Engineer: The target is a putative pre-16S rRNA nuclease from Candidatus Dojkabacteria, possibly one domain of it: MKYLGIDYGDSKTGVAVSDDGGSFAAPLTVIRTKNRSVLLKRLQELAEEHSAVAFVLGLPGGYGGDSPQTKIVRQFGEELSSLGQVHYWDETYSTLRAETGARGRKRKNADSEAARIILQEFLDATET

The starting minibinder is: SMSPRERILEEMRRLIKELKRAGDYEAYERFRAEYFVLDMEKASERELEELLRRVREALRAAQ

Predicted starting complex, target first:
């Protein structure tokens, strides 16, 4: 199964893609828009291009999970579900300490690296 | 009913994960990235078999 990982943001959304076997994630692109309809269209195009069958959407953590940010992401996730199945991944427990190589600490691909980490953690958890 | 190409890819994913379990994180990250490029480019069986050979050598060295 092939997935897209999503790190949703108001003006920048990071996207990652899995391999066909659903074992490894790689950064794919950053979509720069404040318009949800444009964002959804771009994600649909990417999902078609990569034959992805589902999305993994990062869920920003907070105590109780009722923060305004969490609600915004959930609302986006409802819209995204019109394009395919959506899995939520709670970013609160994410280990964003995965190194991106020796020179990655300056956020060299940081905008899509968070999406890769979200997706990789989801893949690792569903494997076992 | 799995194709020869699919069998090579499945074995490669398995062995690359074994590198991580063996604690060779540098080899794991390198081969994961190389694997992903070849998968995305739909590389030939010959190219995949060469990468698989290198992964096997690295895993043996990690023991």
């Amino acid at each position: 199964m092939k997935y897209l990982g999503i790190d949703y943001g108001d003006s920048k959304t990071g996207v990652a893609v899995s391999d066909d076997g659903g074992s490894f994630a790689a950064p794919l692109t950053v979509i720069r828009t404040k318009n949800r309809s444009v964002l959804l269209k771009r994600l649909q195009e990417l999902a078609e291009e990569h034959s992805a069958v589902a999305f993994v959407l990062g869920l920003p953590g907070g105590y109780g999970g009722d923060s305004p940010q969490t609600k915004i992401v959930r609302q986006f996730g409802e819209e995204l579900s019109s394009l395919g199945q959506v899995h939520y991944w709670d970013e609160t427990y994410s280990t964003l300490r995965a190194e991106t190589g020796a020179r990655g600490r300056k956020r060299k691909n940081a905008d899509s690296e968070a999406a890769r980490i979200i997706l990789q953690e989801f893949l690792d958890a569903t494997e076992t | 009913s799995m194709s020869p190409r699919e069998r090579i890819l499945e074995e490669m994913r398995r062995l690359i994960k074994e590198l991580k379990r063996a604690g060779d994180y540098e080899a794991y990250e390198r081969f994961r990235a190389e694997y992903f490029v070849l998968d995305m480019e739909k590389a030939s069986e010959r190219e995949l078999e060469e990468l698989l050979r290198r992964v096997r050598e690295a895993l043996r060295a990690a023991q």

Analyst: All structures and binding outcomes here are computed, not measured.

Engineer: Binder D39, on helix 2, sits near the like charge of target D20. Does D39K make a better or a worse binder?

Analyst: A far worse one, as predicted, with no reliable bound pose. Lysine might seem to suit an acidic neighbor, but charge reversal evidently isn't enough. The starting design remains the incumbent.

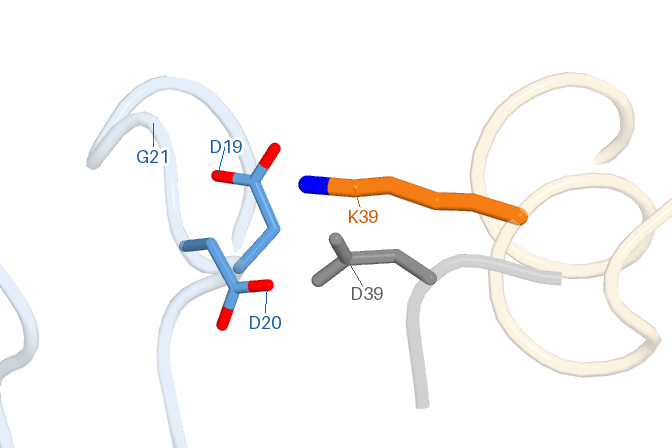
D39K beside target D19, D20 and G21, with the old side chain gray, the new one orange and target residues blue. Dashes in these pictures mark polar contacts in a single prediction; the text counts only contacts that most of the models share.

Engineer: Binder R13, on helix 1, rests against target G21, S23 and F24. Would dropping R13Y mean missing a better binder?

Analyst: No, predicted binding declines, and the binder's placement becomes uncertain. A rigid ring may fit this spot less well than a flexible, charged arginine.

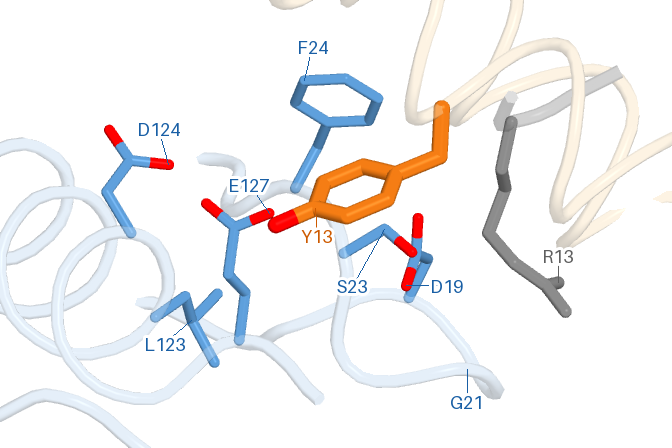
R13Y with nearby target residues including D19, G21, S23 and F24.

Engineer: Binder K20, on helix 1, only grazes target D124. What happens to binding with K20V?

Analyst: It falls sharply in the prediction, leaving no dependable pose. So light a contact hardly explains that, though valine removes a charge near an aspartate and favors helices poorly.

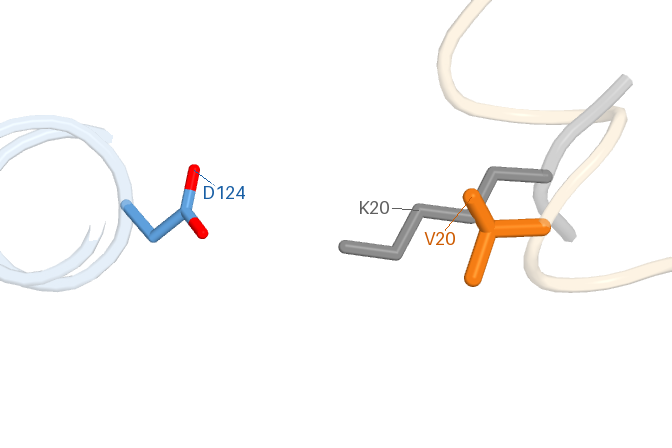
K20V near target D124.

Engineer: Is it true that R13I, replacing the arginine against target G21, S23 and F24, binds more poorly than the incumbent?

Analyst: Yes, it is predicted to, and its docking is unresolved. Isoleucine offers a nonpolar surface but lacks arginine's reach and charge, which may matter here.

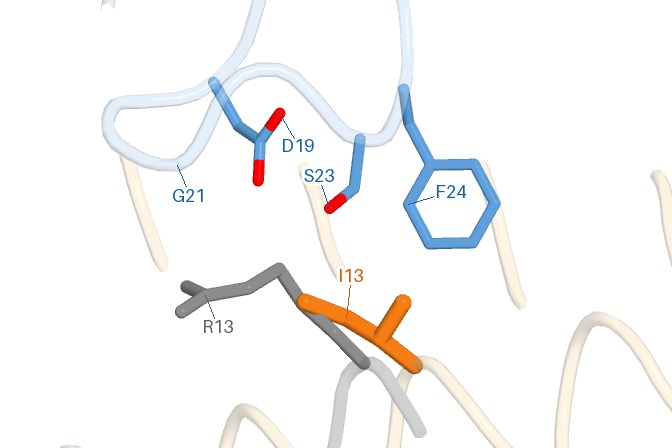
R13I beside target D19, G21, S23 and F24.

Engineer: Binder K17, on helix 1, hydrogen-bonds to target S23, forms a salt bridge with E127, and lies against both and F24. Is the K17S variant a poorer binder?

Analyst: Yes, poorer as modelled, with no convincing pose. Serine is probably too short to span those partners, and it cannot form the salt bridge.

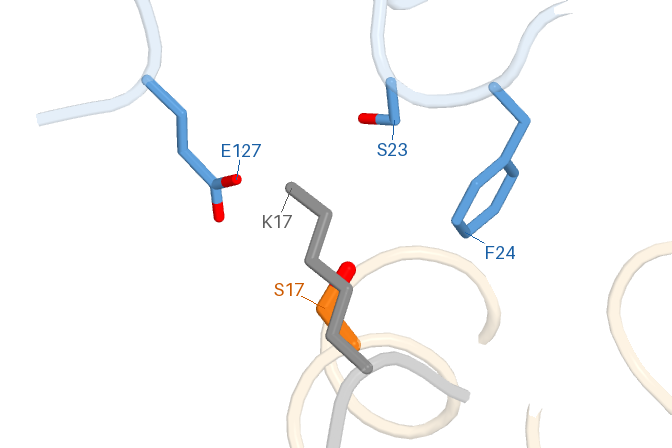
K17S beside target S23, F24 and E127.

Engineer: Binder R32, on helix 2, leans on target F24 and hydrogen-bonds to the A25 backbone, close to the like charge of R116. Is R32W better or worse?

Analyst: Much worse by prediction, and the complex has no trustworthy arrangement. Any relief from repulsion is perhaps outweighed by fitting a bulky indole where a slender chain lay.

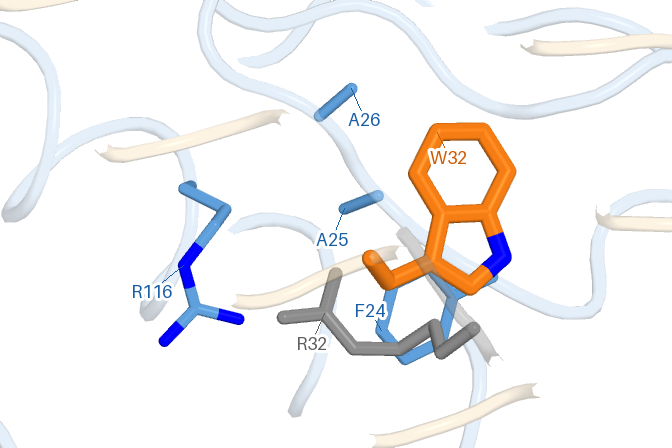
R32W beside target F24, A25, A26 and R116.

Engineer: R13N puts a small amide where arginine meets target G21, S23 and F24. Would skipping it cost us a better binder?

Analyst: No, computed binding weakens and no pose is well supported. Polarity alone seems insufficient without length or positive charge.

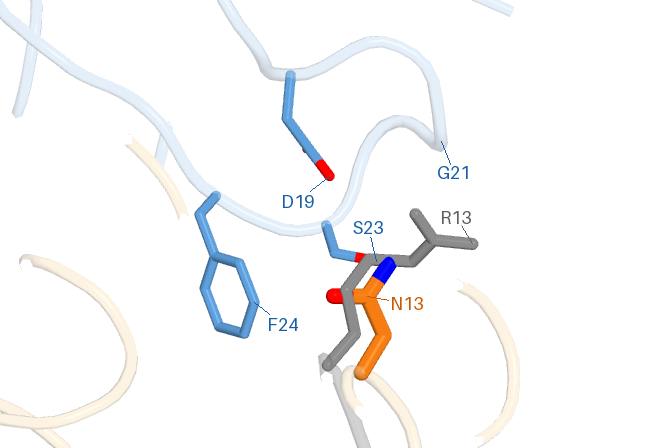
R13N beside target D19, G21, S23 and F24.

Engineer: Binder E45, on helix 3, has no consistent contact with the target. What does E45Q do to binding?

Analyst: Predicted binding stays about level. Glutamine makes no lasting contact either, so this position likely lies outside the interface. The edit isn't carried forward.

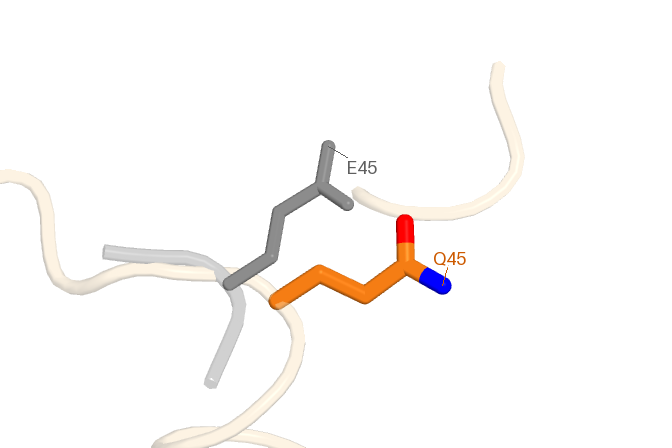
E45Q, with no target residue close enough to draw.

Engineer: R13E reverses the charge lying against target G21, S23 and F24. Am I right that it binds more poorly than the incumbent?

Analyst: Yes, far more poorly in the prediction, without a settled pose. Glutamate may be repelled by the target's nearby acidic loop, which carries D19 and D20.

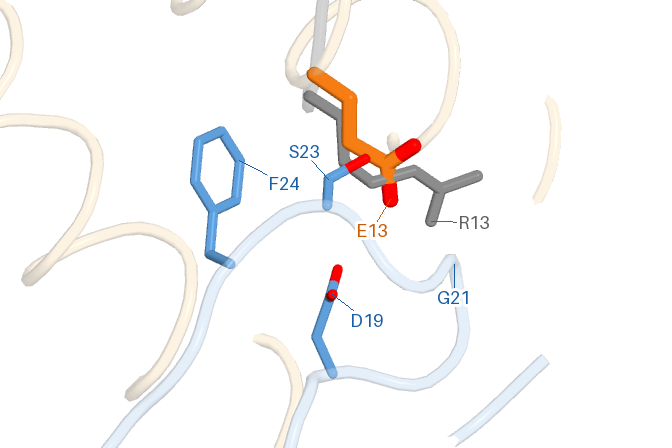
R13E beside target D19, G21, S23 and F24.

Engineer: Is R13L, with leucine taking over that same patch from arginine, a poorer binder?

Analyst: Yes, a much poorer one as computed, again with no reliable placement. Leucine suits helices, so the likelier problem is the lost charge and reach. Why it fares worse than isoleucine is unexplained.

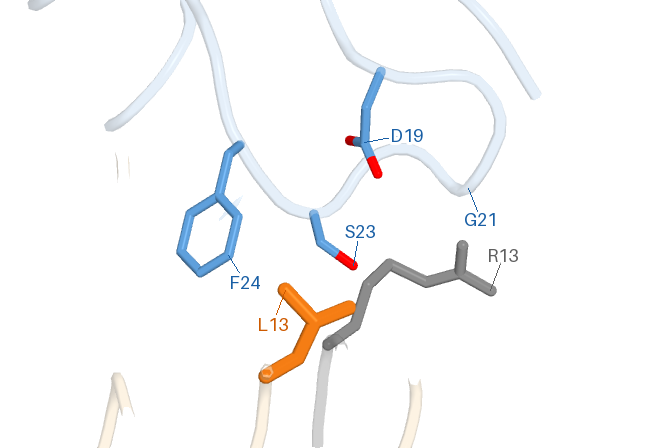
R13L beside target D19, G21, S23 and F24.

Engineer: K17H replaces the lysine that bonds to target S23 and E127 and touches F24. Better or worse?

Analyst: Worse, by prediction, and the pose is uncertain. Histidine is shorter and mostly neutral, so it probably substitutes poorly opposite E127.

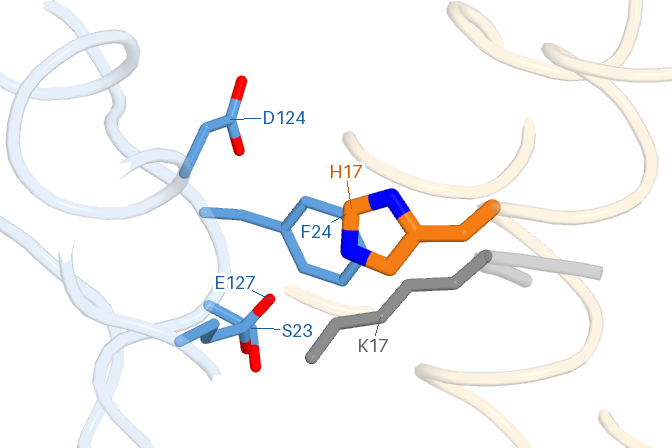
K17H beside target S23, F24, D124 and E127.

Engineer: K20L removes the lysine that brushes target D124. Would leaving it out mean missing a better binder?

Analyst: No, modelled binding declines. Leucine finds no steady partner, and binder K17 loses its hydrogen bond to target S23. Both nonpolar replacements at position 20 suffer, suggesting the charge helps.

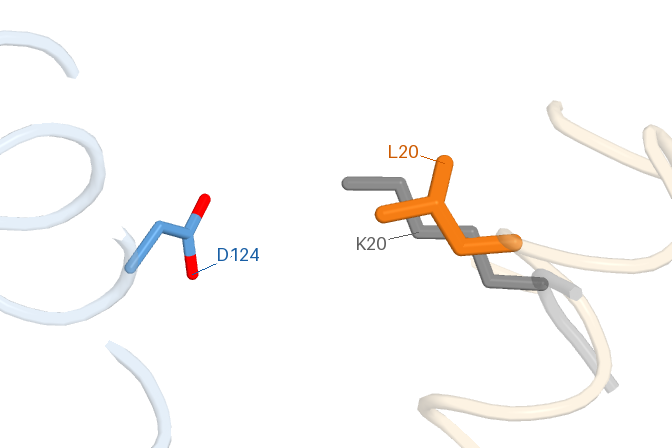
K20L near target D124.

Engineer: Binder F36, on helix 2, covers target V17, S18, D19, F24, A25 and A26. What happens with F36M?

Analyst: Predicted binding increases, and this variant becomes the incumbent. Methionine keeps D19, F24, A25 and A26 but gives up V17 and S18. A flexible chain may settle against these strands more comfortably than a ring, despite touching less.

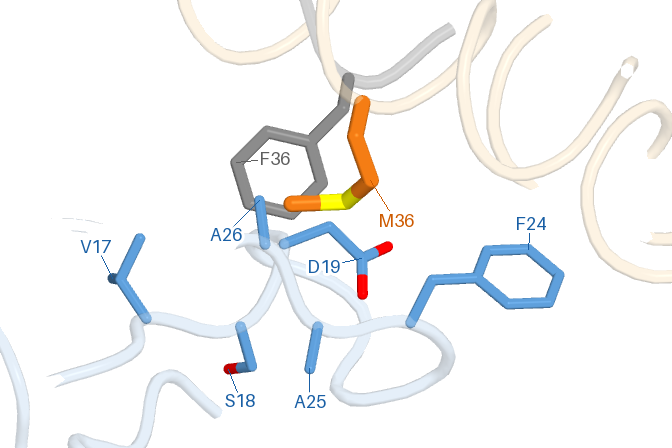
F36M beside target V17, S18, D19, F24, A25 and A26.

Engineer: In this incumbent, binder R13 forms a salt bridge with target D19 and still meets G21, S23 and F24. Is it true that R13Q binds more poorly?

Analyst: Yes, that is the prediction. Glutamine hydrogen-bonds to D19 and S23 and lies against S23 and F24, but the salt bridge and G21 contact go. Neutral bonds apparently don't replace the charge pair.

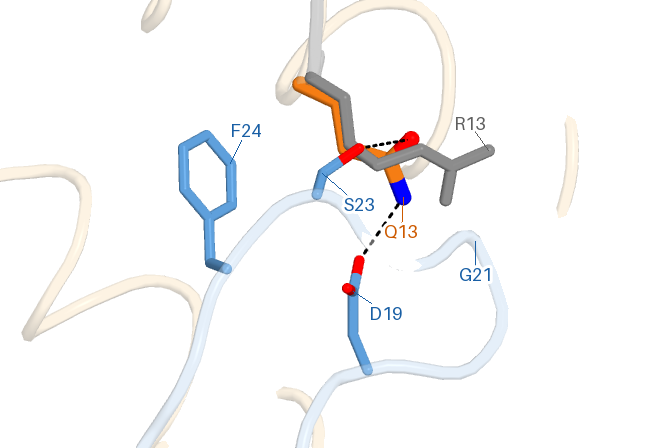
R13Q beside target D19, G21, S23 and F24.

Engineer: Binder M40, on helix 2, nestles against target V17. Is M40A a poorer binder?

Analyst: Yes, poorer as computed. Alanine keeps no stable contact. Binder K42 gains a salt bridge with target D20, while R13 loses its bridge to D19. Methionine's reach to V17 may help hold the binder in position.

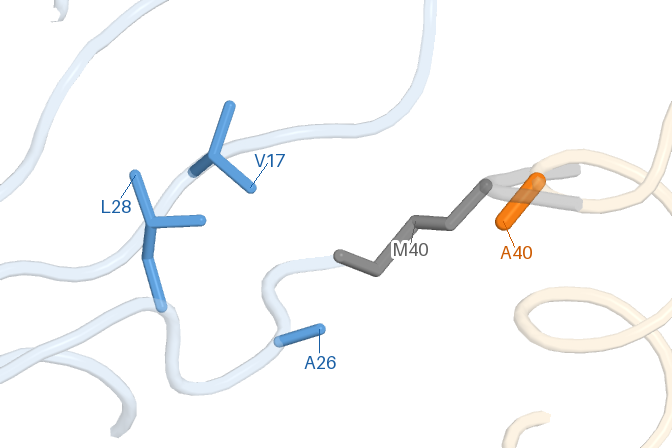
M40A near target V17, A26 and L28.

Engineer: Now take K17H with M36 present. Here the lysine hydrogen-bonds to target S23, touches F24 and pairs with E127. Better or worse?

Analyst: Worse in this prediction too. Histidine still touches F24 and E127 but makes neither the hydrogen bond nor the salt bridge, which supports a need for lysine's long, charged chain.

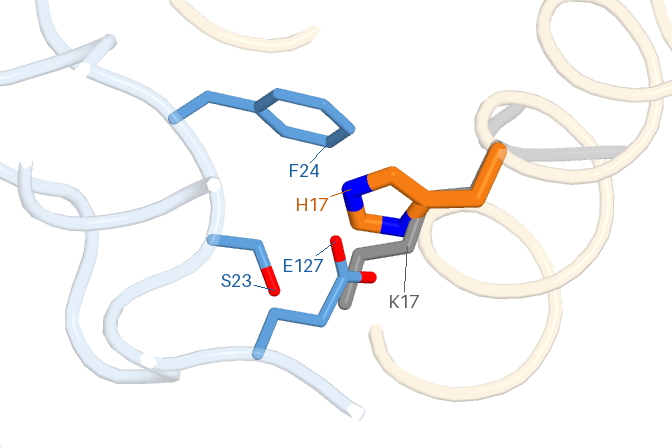
K17H in the M36 background, beside target S23, F24 and E127.

Engineer: Binder D39 only skims target D19 and D20 in the incumbent. Would dropping D39Y mean missing a better binder?

Analyst: Yes, keep it: it is predicted to bind better and becomes the incumbent. Tyrosine lies against target K2, D19 and D20, hydrogen-bonding to K2, D20 and the D20 backbone. It likely helps by replacing an acid near acids with a broad ring and a hydroxyl. The gain comes even though binder R32 loses its bond to the target A25 backbone.

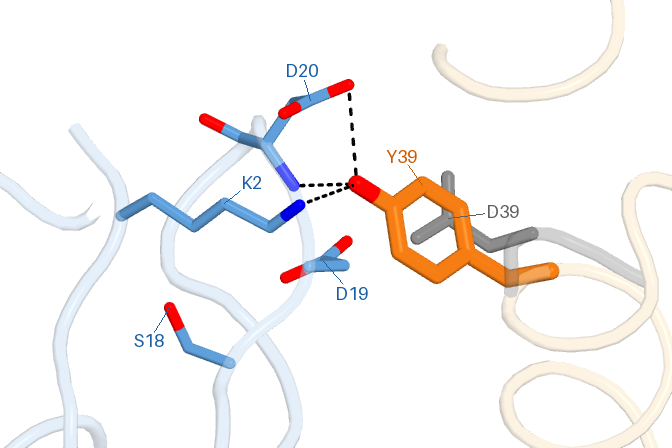
D39Y beside target K2, S18, D19 and D20.

Engineer: What happens with Y39K, replacing the tyrosine that touches target K2, D19 and D20 and bonds to K2 and D20?

Analyst: Predicted binding drops steeply, and no credible pose remains. Lysine lacks the ring and may be repelled by target K2, which would also fit the D39K result.

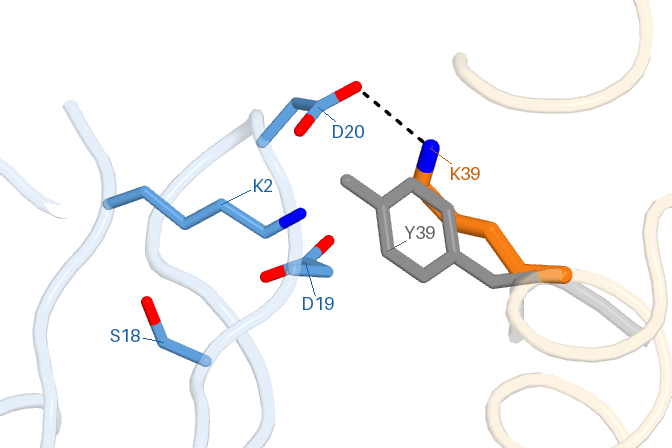
Y39K beside target K2, S18, D19 and D20.

Engineer: Which design is best overall?

Analyst: The one carrying F36M and D39Y, predicted to bind far better than the start, with a confidently modelled interface: SMSPRERILEEMRRLIKELKRAGDYEAYERFRAEYMVLYMEKASERELEELLRRVREALRAAQ

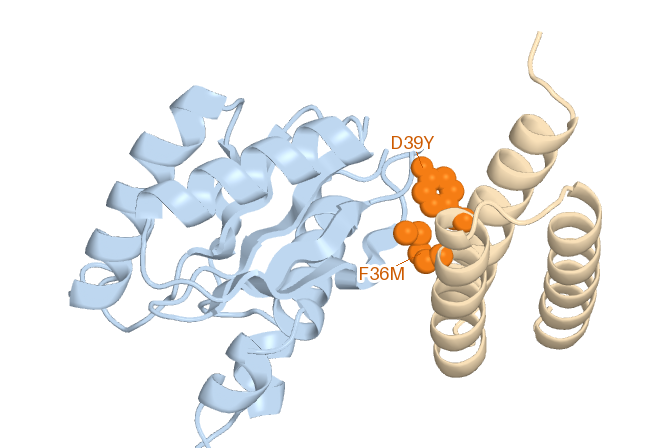
The final complex, with the target pale blue, the binder pale orange and the side chains changed from the start as orange spheres.

Engineer: What does this target want from a binder?

Analyst: The predictions favor enclosing target F24 with binder R13, I16, K17, Y28, R32, Y35 and M36, though I16, Y28 and Y35 were never varied. On helix 1 they favor long, positive side chains: R13 pairing with target D19, K17 reaching S23 and E127, and K20 pairing with D124 in the final design. On helix 2 they favor flexible methionines, at 36 against target F24, A25 and A26 and at 40 against V17, plus tyrosine at 39 to engage K2 and D20.

They disfavor neutralizing or reversing those helix 1 charges, tryptophan at 32, trimming 40 to alanine, and lysine at 39, however inviting the nearby aspartates look.